Client: The target is ferredoxin from Marinospirillum.

Target sequence: MALLWVGATKLSAAATQPLLDSLQAGGLAWRESCRNGVCGVCACQLIRGQIDYRGRQPHALDAKERKQGKILPCIAYPASEQLEISSPAHPLNSLPLSSL

Starting binder: GPVEEVLRDPEVQDMLRRMARALREAFRRGLRAFLQLFRLQMEAIVELLRKEFPDYARDPRLFERIVRAVFREFFRRIEREVLLQ

Computed backbone of the complex, before any changes:
């Protein structure tokens, strides 16, 4: 079980599932569509930690973006004990339901 | 109208741009890689349009017009990124 930070929010991220599943289980309304790395809707920045795509292909990210730390939570698995990611650049659905 | 609203959506445009660039990279690996990715991209476009514009997706005639317009734009981007380089 890895620790996943999104801003001030701390979540558990099981190594058995992609980060997107843990974000949604933690109550974050994360933007997503294809869930297979093709569309790029879920994209965010990896600030600290490591991920592993486990043979899945991050088609929506070019080589420069991958080198700069952009990731696709829909296919990225935790590969470190702690991770920190940005929220996605897309509007408004990123707020957790518990955020009043 | 609805077709123009969808085409102006920044998320739709960003997706099409990324997809066309990914196809350019796949084409360098060969025609098989290109076609396999292209099929996944076509499905992903329709899925995004349904999720982002659910009211339009409930109207089959309107949704068909929207999908057709978005694919036309996608094909223009593919031509620029892959064929004309």
């Amino acid at each position: 079980m890895a620790l996943l930070w999104v801003g001030a929010t701390k979540l558990s991220a099981a190594a058995t599932q992609p980060l997107l599943d843990s974000l949604q289980a933690g109550g974050l309304a994360w933007r997503e569509s294809c869930r297979n790395g093709v569309c790029g809707v879920c994209a965010c920045q990896l600030i600290r930690g490591q991920i592993d795509y486990r043979g899945r292909q991050p088609h929506a990210l070019d080589a420069k973006e991958r080198k700069q730390g952009k990731i696709l939570p829909c296919i990225a698995y935790p590969a470190s004990e702690q991770l920190e990611i940005s929220s996605p650049a897309h509007p408004l659905n990123s707020l957790p339901l518990s955020s009043l | 109208g609805p077709v123009e609203e969808v085409l102006r959506d920044p998320e739709v445009q960003d997706m099409l741009r990324r997809m066309a660039r990914a196809l350019r990279e796949a084409f360098r690996r060969g025609l098989r890689a290109f076609l396999q990715l292209f099929r996944l991209q076509m499905e992903a476009i329709v899925e995004l349009l349904r999720k982002e514009f659910p009211d339009y997706a409930r109207d089959p005639r309107l949704f068909e017009r929207i999908v057709r317009a978005v694919f036309r734009e996608f094909f223009r981007r593919i031509e620029r990124e892959v064929l004309l380089q």

Consultant: All structures and binding changes here come from computational prediction, not measurement.

Client: In the first step, are the binder mutations E47R and L48K a predicted upgrade or downgrade?

Consultant: A downgrade, and the model cannot place the variant reliably. In helix 3, E47 grazes the target's S33 and C34, while L48 makes a backbone hydrogen bond to S33. Two new positive charges may suit this loop poorly, but their effects can't be separated. The starting design remains our baseline, the best so far.

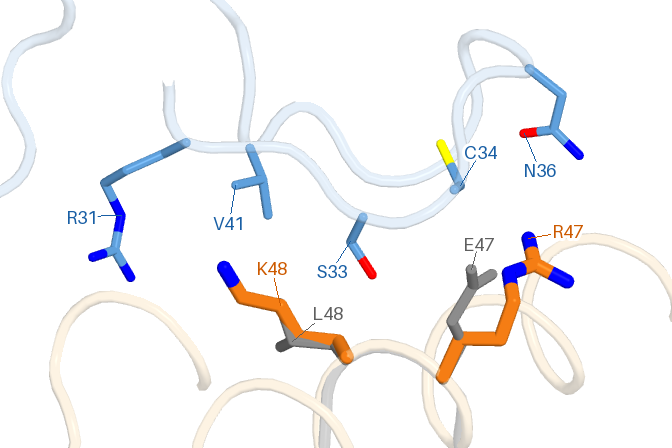
E47R and L48K overlaid on the earlier pose near target R31, S33 and C34, with old side chains gray, new ones orange and target residues blue. Here and below, any dashes link polar atoms that lie close in one sampled model; a bond that most other predictions lack is treated as absent in the text.

Client: Is A22S likely to hurt the interaction?

Consultant: Yes, it likely does, and no dependable pose emerges. A22, in helix 2, only brushes the target's H59. Serine may fit worse because it adds a polar group and favors helices less than alanine does.

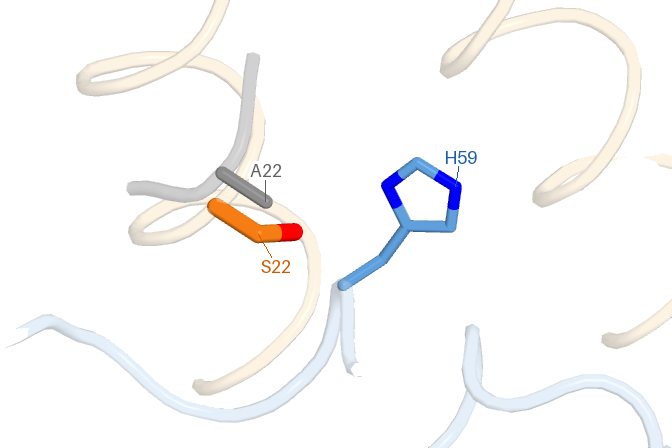
A22S beside target H59.

Client: Compare the A44W, E52M variant with the baseline: which should bind more tightly?

Consultant: The baseline, by a wide predicted margin; the variant's placement is uncertain. A44 lies against the target's S33, C34, V38 and C39, where tryptophan may be too bulky. Methionine also cannot make E52's salt bridge to target R31. Either change could be responsible.

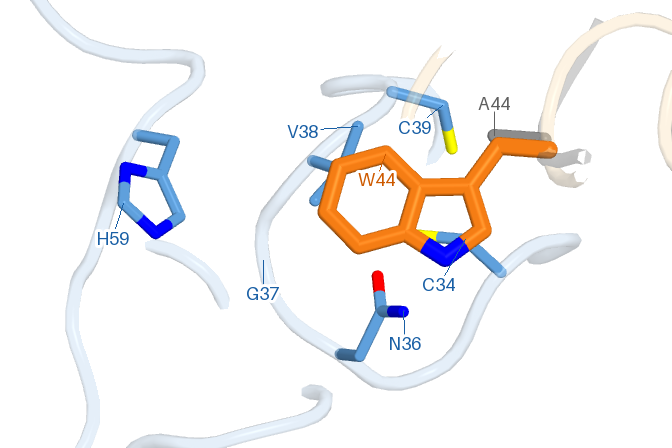
A44W overlaid on the earlier pose near target C34, V38 and C39.

Client: Would E11V with A33L be worth keeping?

Consultant: Yes, predicted binding improves greatly, and both enter the baseline. E11, in helix 2, forms a salt bridge with the target's R31 and rests against V41 and H90. Valine gives up the bridge and packs against all three, suggesting that this patch suits a nonpolar group. The binder's R18 also gains packing on target A60, while its R21 hydrogen-bonds to the A60 backbone and touches D62. Binder position 33 has no consistent target contact before or after, but an indirect contribution remains possible.

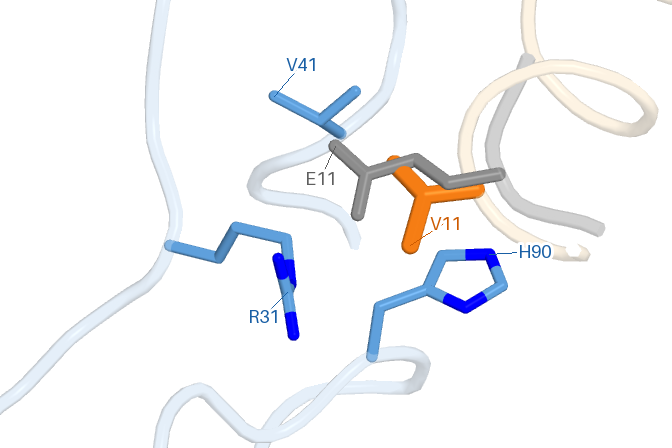
E11V with target R31, V41 and H90.

Client: Would R18F outcompete this new baseline?

Consultant: No, it is predicted to lose badly. R18, in helix 2, hydrogen-bonds to the target's A60 backbone and pairs with E65, despite the like charge of K70 nearby. Phenylalanine can make neither bond and lies against C39 and G40 instead. Other contacts shift too: the binder's M15 trades C39 for V41, and its V11 loses V41. The new packing seems a poor substitute for arginine's polar bonds.

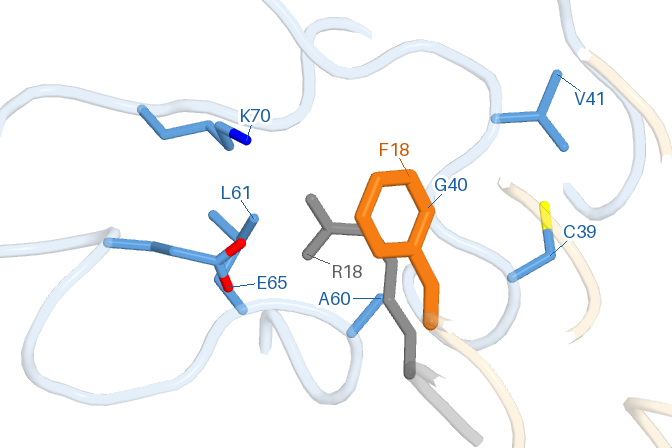
R18F among target C39, G40, A60 and E65.

Client: Is R18E with L48R an upgrade or a downgrade?

Consultant: A large predicted downgrade, with no trustworthy pose. Glutamate removes R18's bonds and could repel the target's E65. Arginine at 48 puts a charge where leucine packs against target S33 and V41. Both are plausible costs, but they come together.

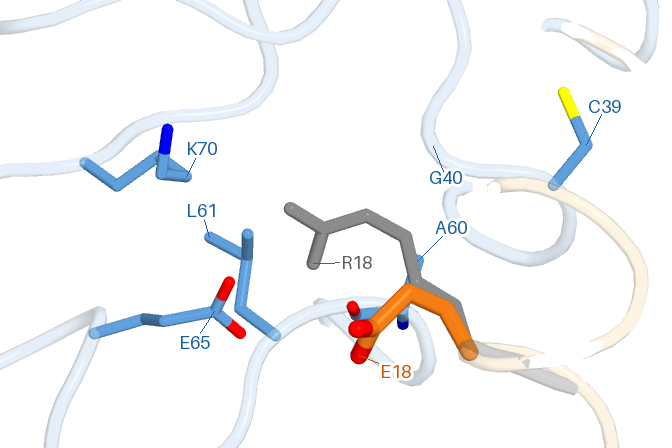
R18E overlaid on the earlier pose near target A60, E65 and K70.

Client: Is L48V likely to hurt?

Consultant: Yes, predicted binding weakens. Valine keeps the backbone hydrogen bond to target S33 and the packing on S33 and V41, and even adds C39. The contacts don't explain the loss, though valine is shorter than leucine and less suited to a helix.

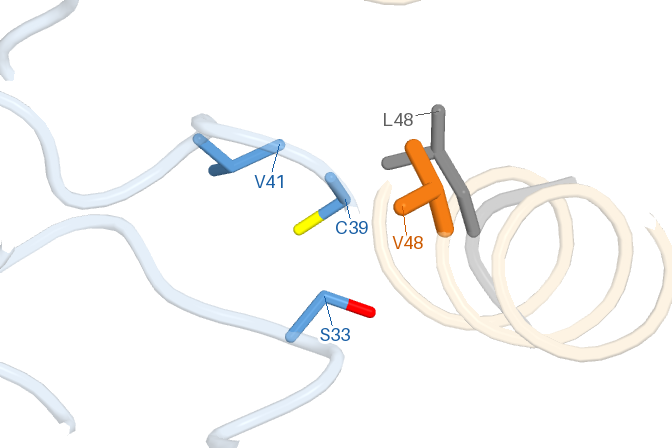
L48V with target S33, C39 and V41.

Client: Which should bind more tightly, A22N or the baseline?

Consultant: The baseline is predicted to, by far. Where alanine only grazes target H59, asparagine hydrogen-bonds to the backbones of H59 and A60 and packs against A60. Those gains don't account for the result. Like serine, asparagine is more polar and less helix-friendly than alanine, which may matter more here.

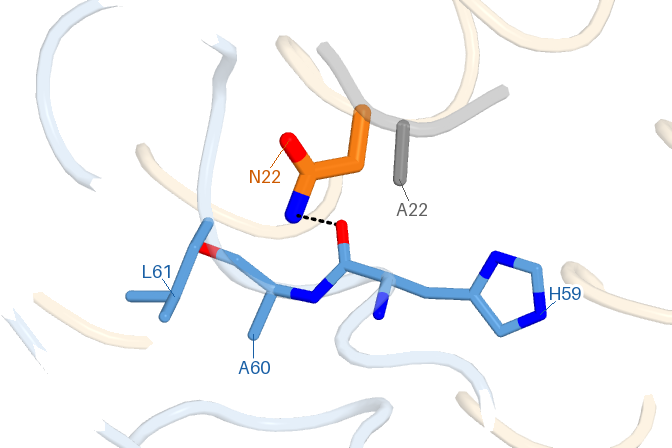
A22N beside target H59, A60 and L61.

Client: Would L40I be worth adopting?

Consultant: Yes, predicted binding improves, so it joins the baseline. Both leucine and isoleucine pack against the target's V38 from helix 3. The partner is unchanged, so I can only infer that isoleucine's branching fits this nonpolar spot better.

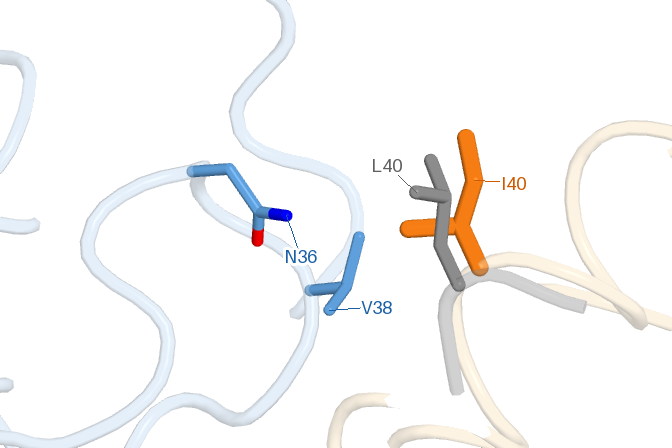
L40I near target N36 and V38.

Client: Would E4R outcompete the updated baseline?

Consultant: Plausibly not; the predictions are evenly matched, so E4 stays. Neither side chain makes lasting target contact from helix 1, which probably explains why reversing the charge matters little.

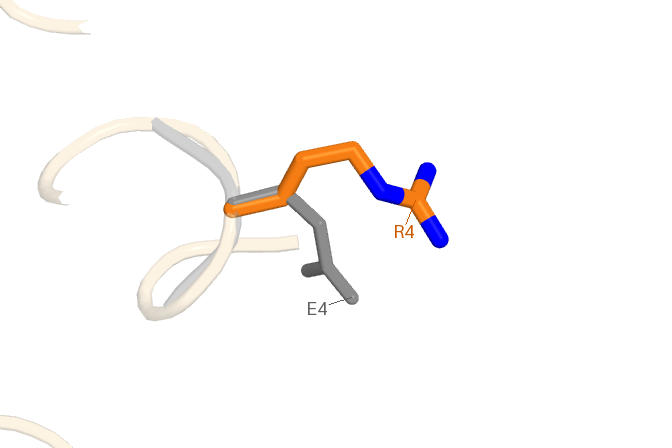
E4R, with no target residue close enough to draw.

Client: Is E52D an upgrade or a downgrade?

Consultant: A steep downgrade in the prediction. E52, in helix 3, both packs against the target's R31 and forms a salt bridge with it. Aspartate, one carbon shorter, keeps the bridge but loses the packing, and the binder's K51 stops packing on target S33. Reach appears to matter as well as charge.

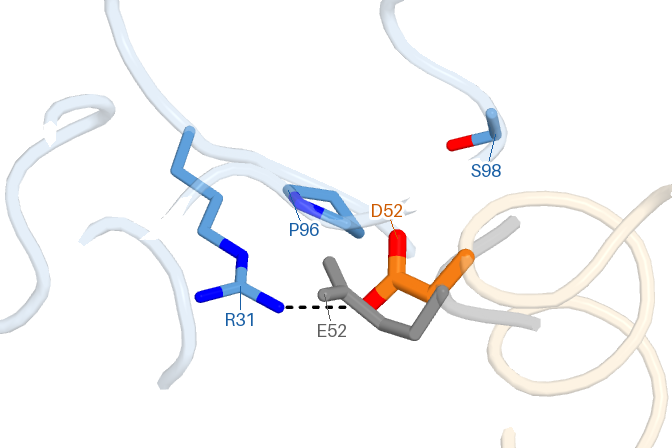
E52D with target R31, P96 and S98.

Client: Is Q41A together with E52D likely to hurt?

Consultant: Yes, it likely does, though less than E52D alone. Binder position 41 skims target V38 as either residue, and D52 again keeps only the bridge to R31. The binder's L48 and K51 lose packing on target S33, and K51 loses its hydrogen bond to that backbone. New contacts, including I40 against target N36, apparently don't compensate.

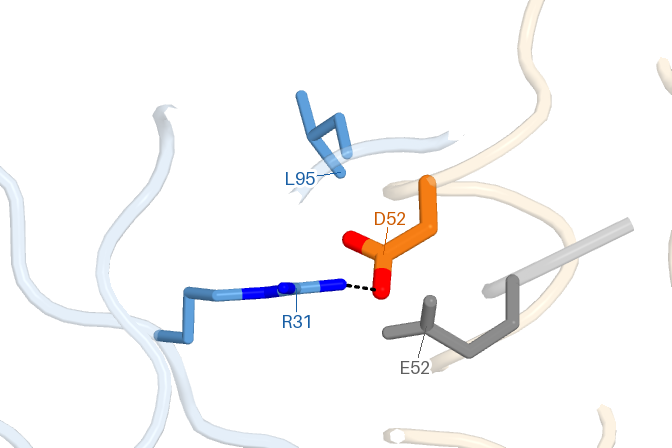
E52D, from the double mutant, near target R31 and L95.

Client: Compare E4R plus E47T with the baseline: which should bind more tightly?

Consultant: Neither; they look equivalent in the prediction, and the baseline stands. Position 4 still has no steady partner. Threonine at 47 keeps glutamate's faint contact with target S33 and drops the one with C34, so little seems to be at stake.

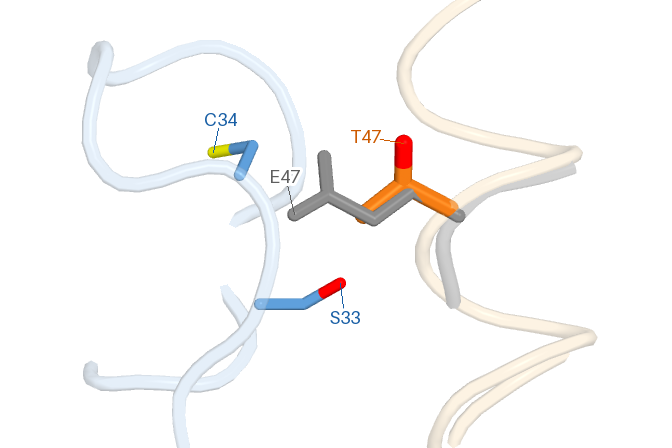
E47T, from the double mutant, beside target S33 and C34.

Client: Would Q41A alone be worth keeping?

Consultant: No, predicted binding declines. The light contact with target V38 persists, but K51 again loses its hydrogen bond and packing at target S33, despite gains along helix 2. Glutamine may help position helix 3 indirectly.

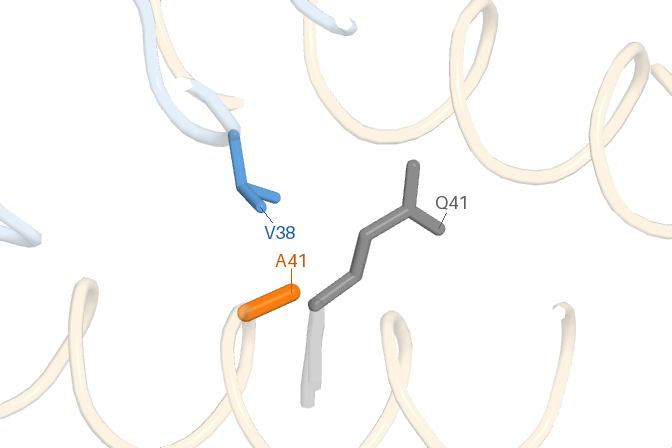
Q41A beside target V38.

Client: Would E47T alone outcompete the baseline?

Consultant: Plausibly not; they are predicted to be about level, so E47 stays. Threonine again brushes only target S33, and the binder's L48 loses its packing on V41 without evident cost. The negative charge at 47 seems dispensable.

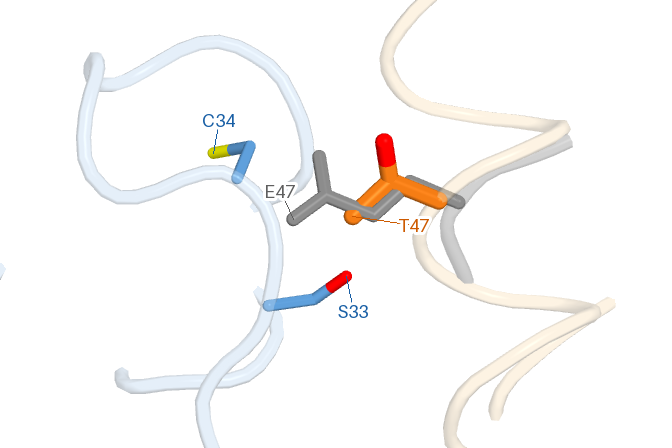
E47T on its own beside target S33 and C34.

Client: Is R18N an upgrade or a downgrade?

Consultant: A large predicted downgrade, with no reliable placement. Asparagine is polar, but it cannot form the salt bridge to target E65 and may be too short to reach the A60 backbone. Together with the other replacements at 18, this suggests a need for arginine's length and positive charge.

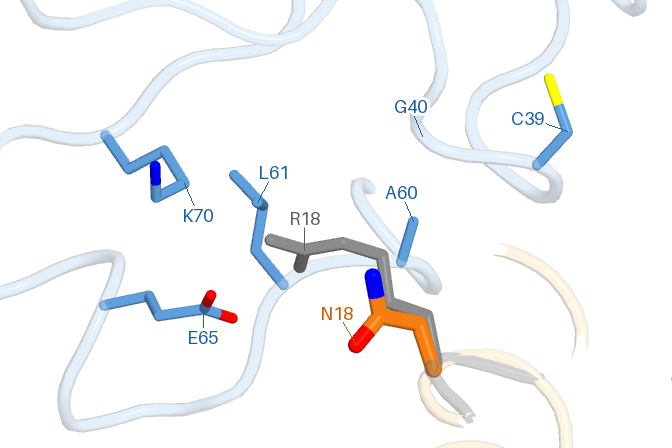
R18N overlaid on the earlier pose near target A60, E65 and K70.

Client: Which design is best overall?

Consultant: The one carrying E11V, A33L and L40I. It is predicted to bind far better than the start, with a confidently modelled interface.

Final binder: GPVEEVLRDPVVQDMLRRMARALREAFRRGLRLFLQLFRIQMEAIVELLRKEFPDYARDPRLFERIVRAVFREFFRRIEREVLLQ

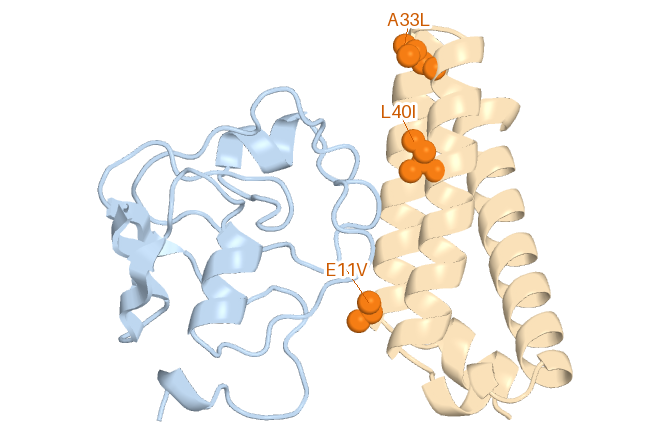
The final complex, with the target pale blue, the binder pale orange and the side chains that differ from the start as orange spheres.

Client: What does this target want from a binder?

Consultant: The predictions favor two helices lying across its loops, with nonpolar packing flanked by long charged side chains. On binder helix 2, V11 meets target R31, V41 and H90, although its benefit is never separated from that of A33L. D14 hydrogen-bonds to H90, and M15 and M19 cover the V38 and C39 patch. R18 and R21 engage the A60 backbone and E65, with R21 also pairing with D62.

On helix 3, the predictions favor isoleucine at 40 against target V38, leucine at 48 against S33 and V41, and glutamine over alanine at 41. L37 rests on H59, K51 engages E32 and S33, and E52 supplies the charge and reach for R31. Binder positions 4 and 47 tolerate E4R and E47T.

The predictions argue against replacing R18, shortening L48 or E52, and putting serine or asparagine at 22. Bulk at 44 and positive charge at 48 are also suspect, though they appear only in double mutants. Extra contacts alone don't ensure better predicted binding.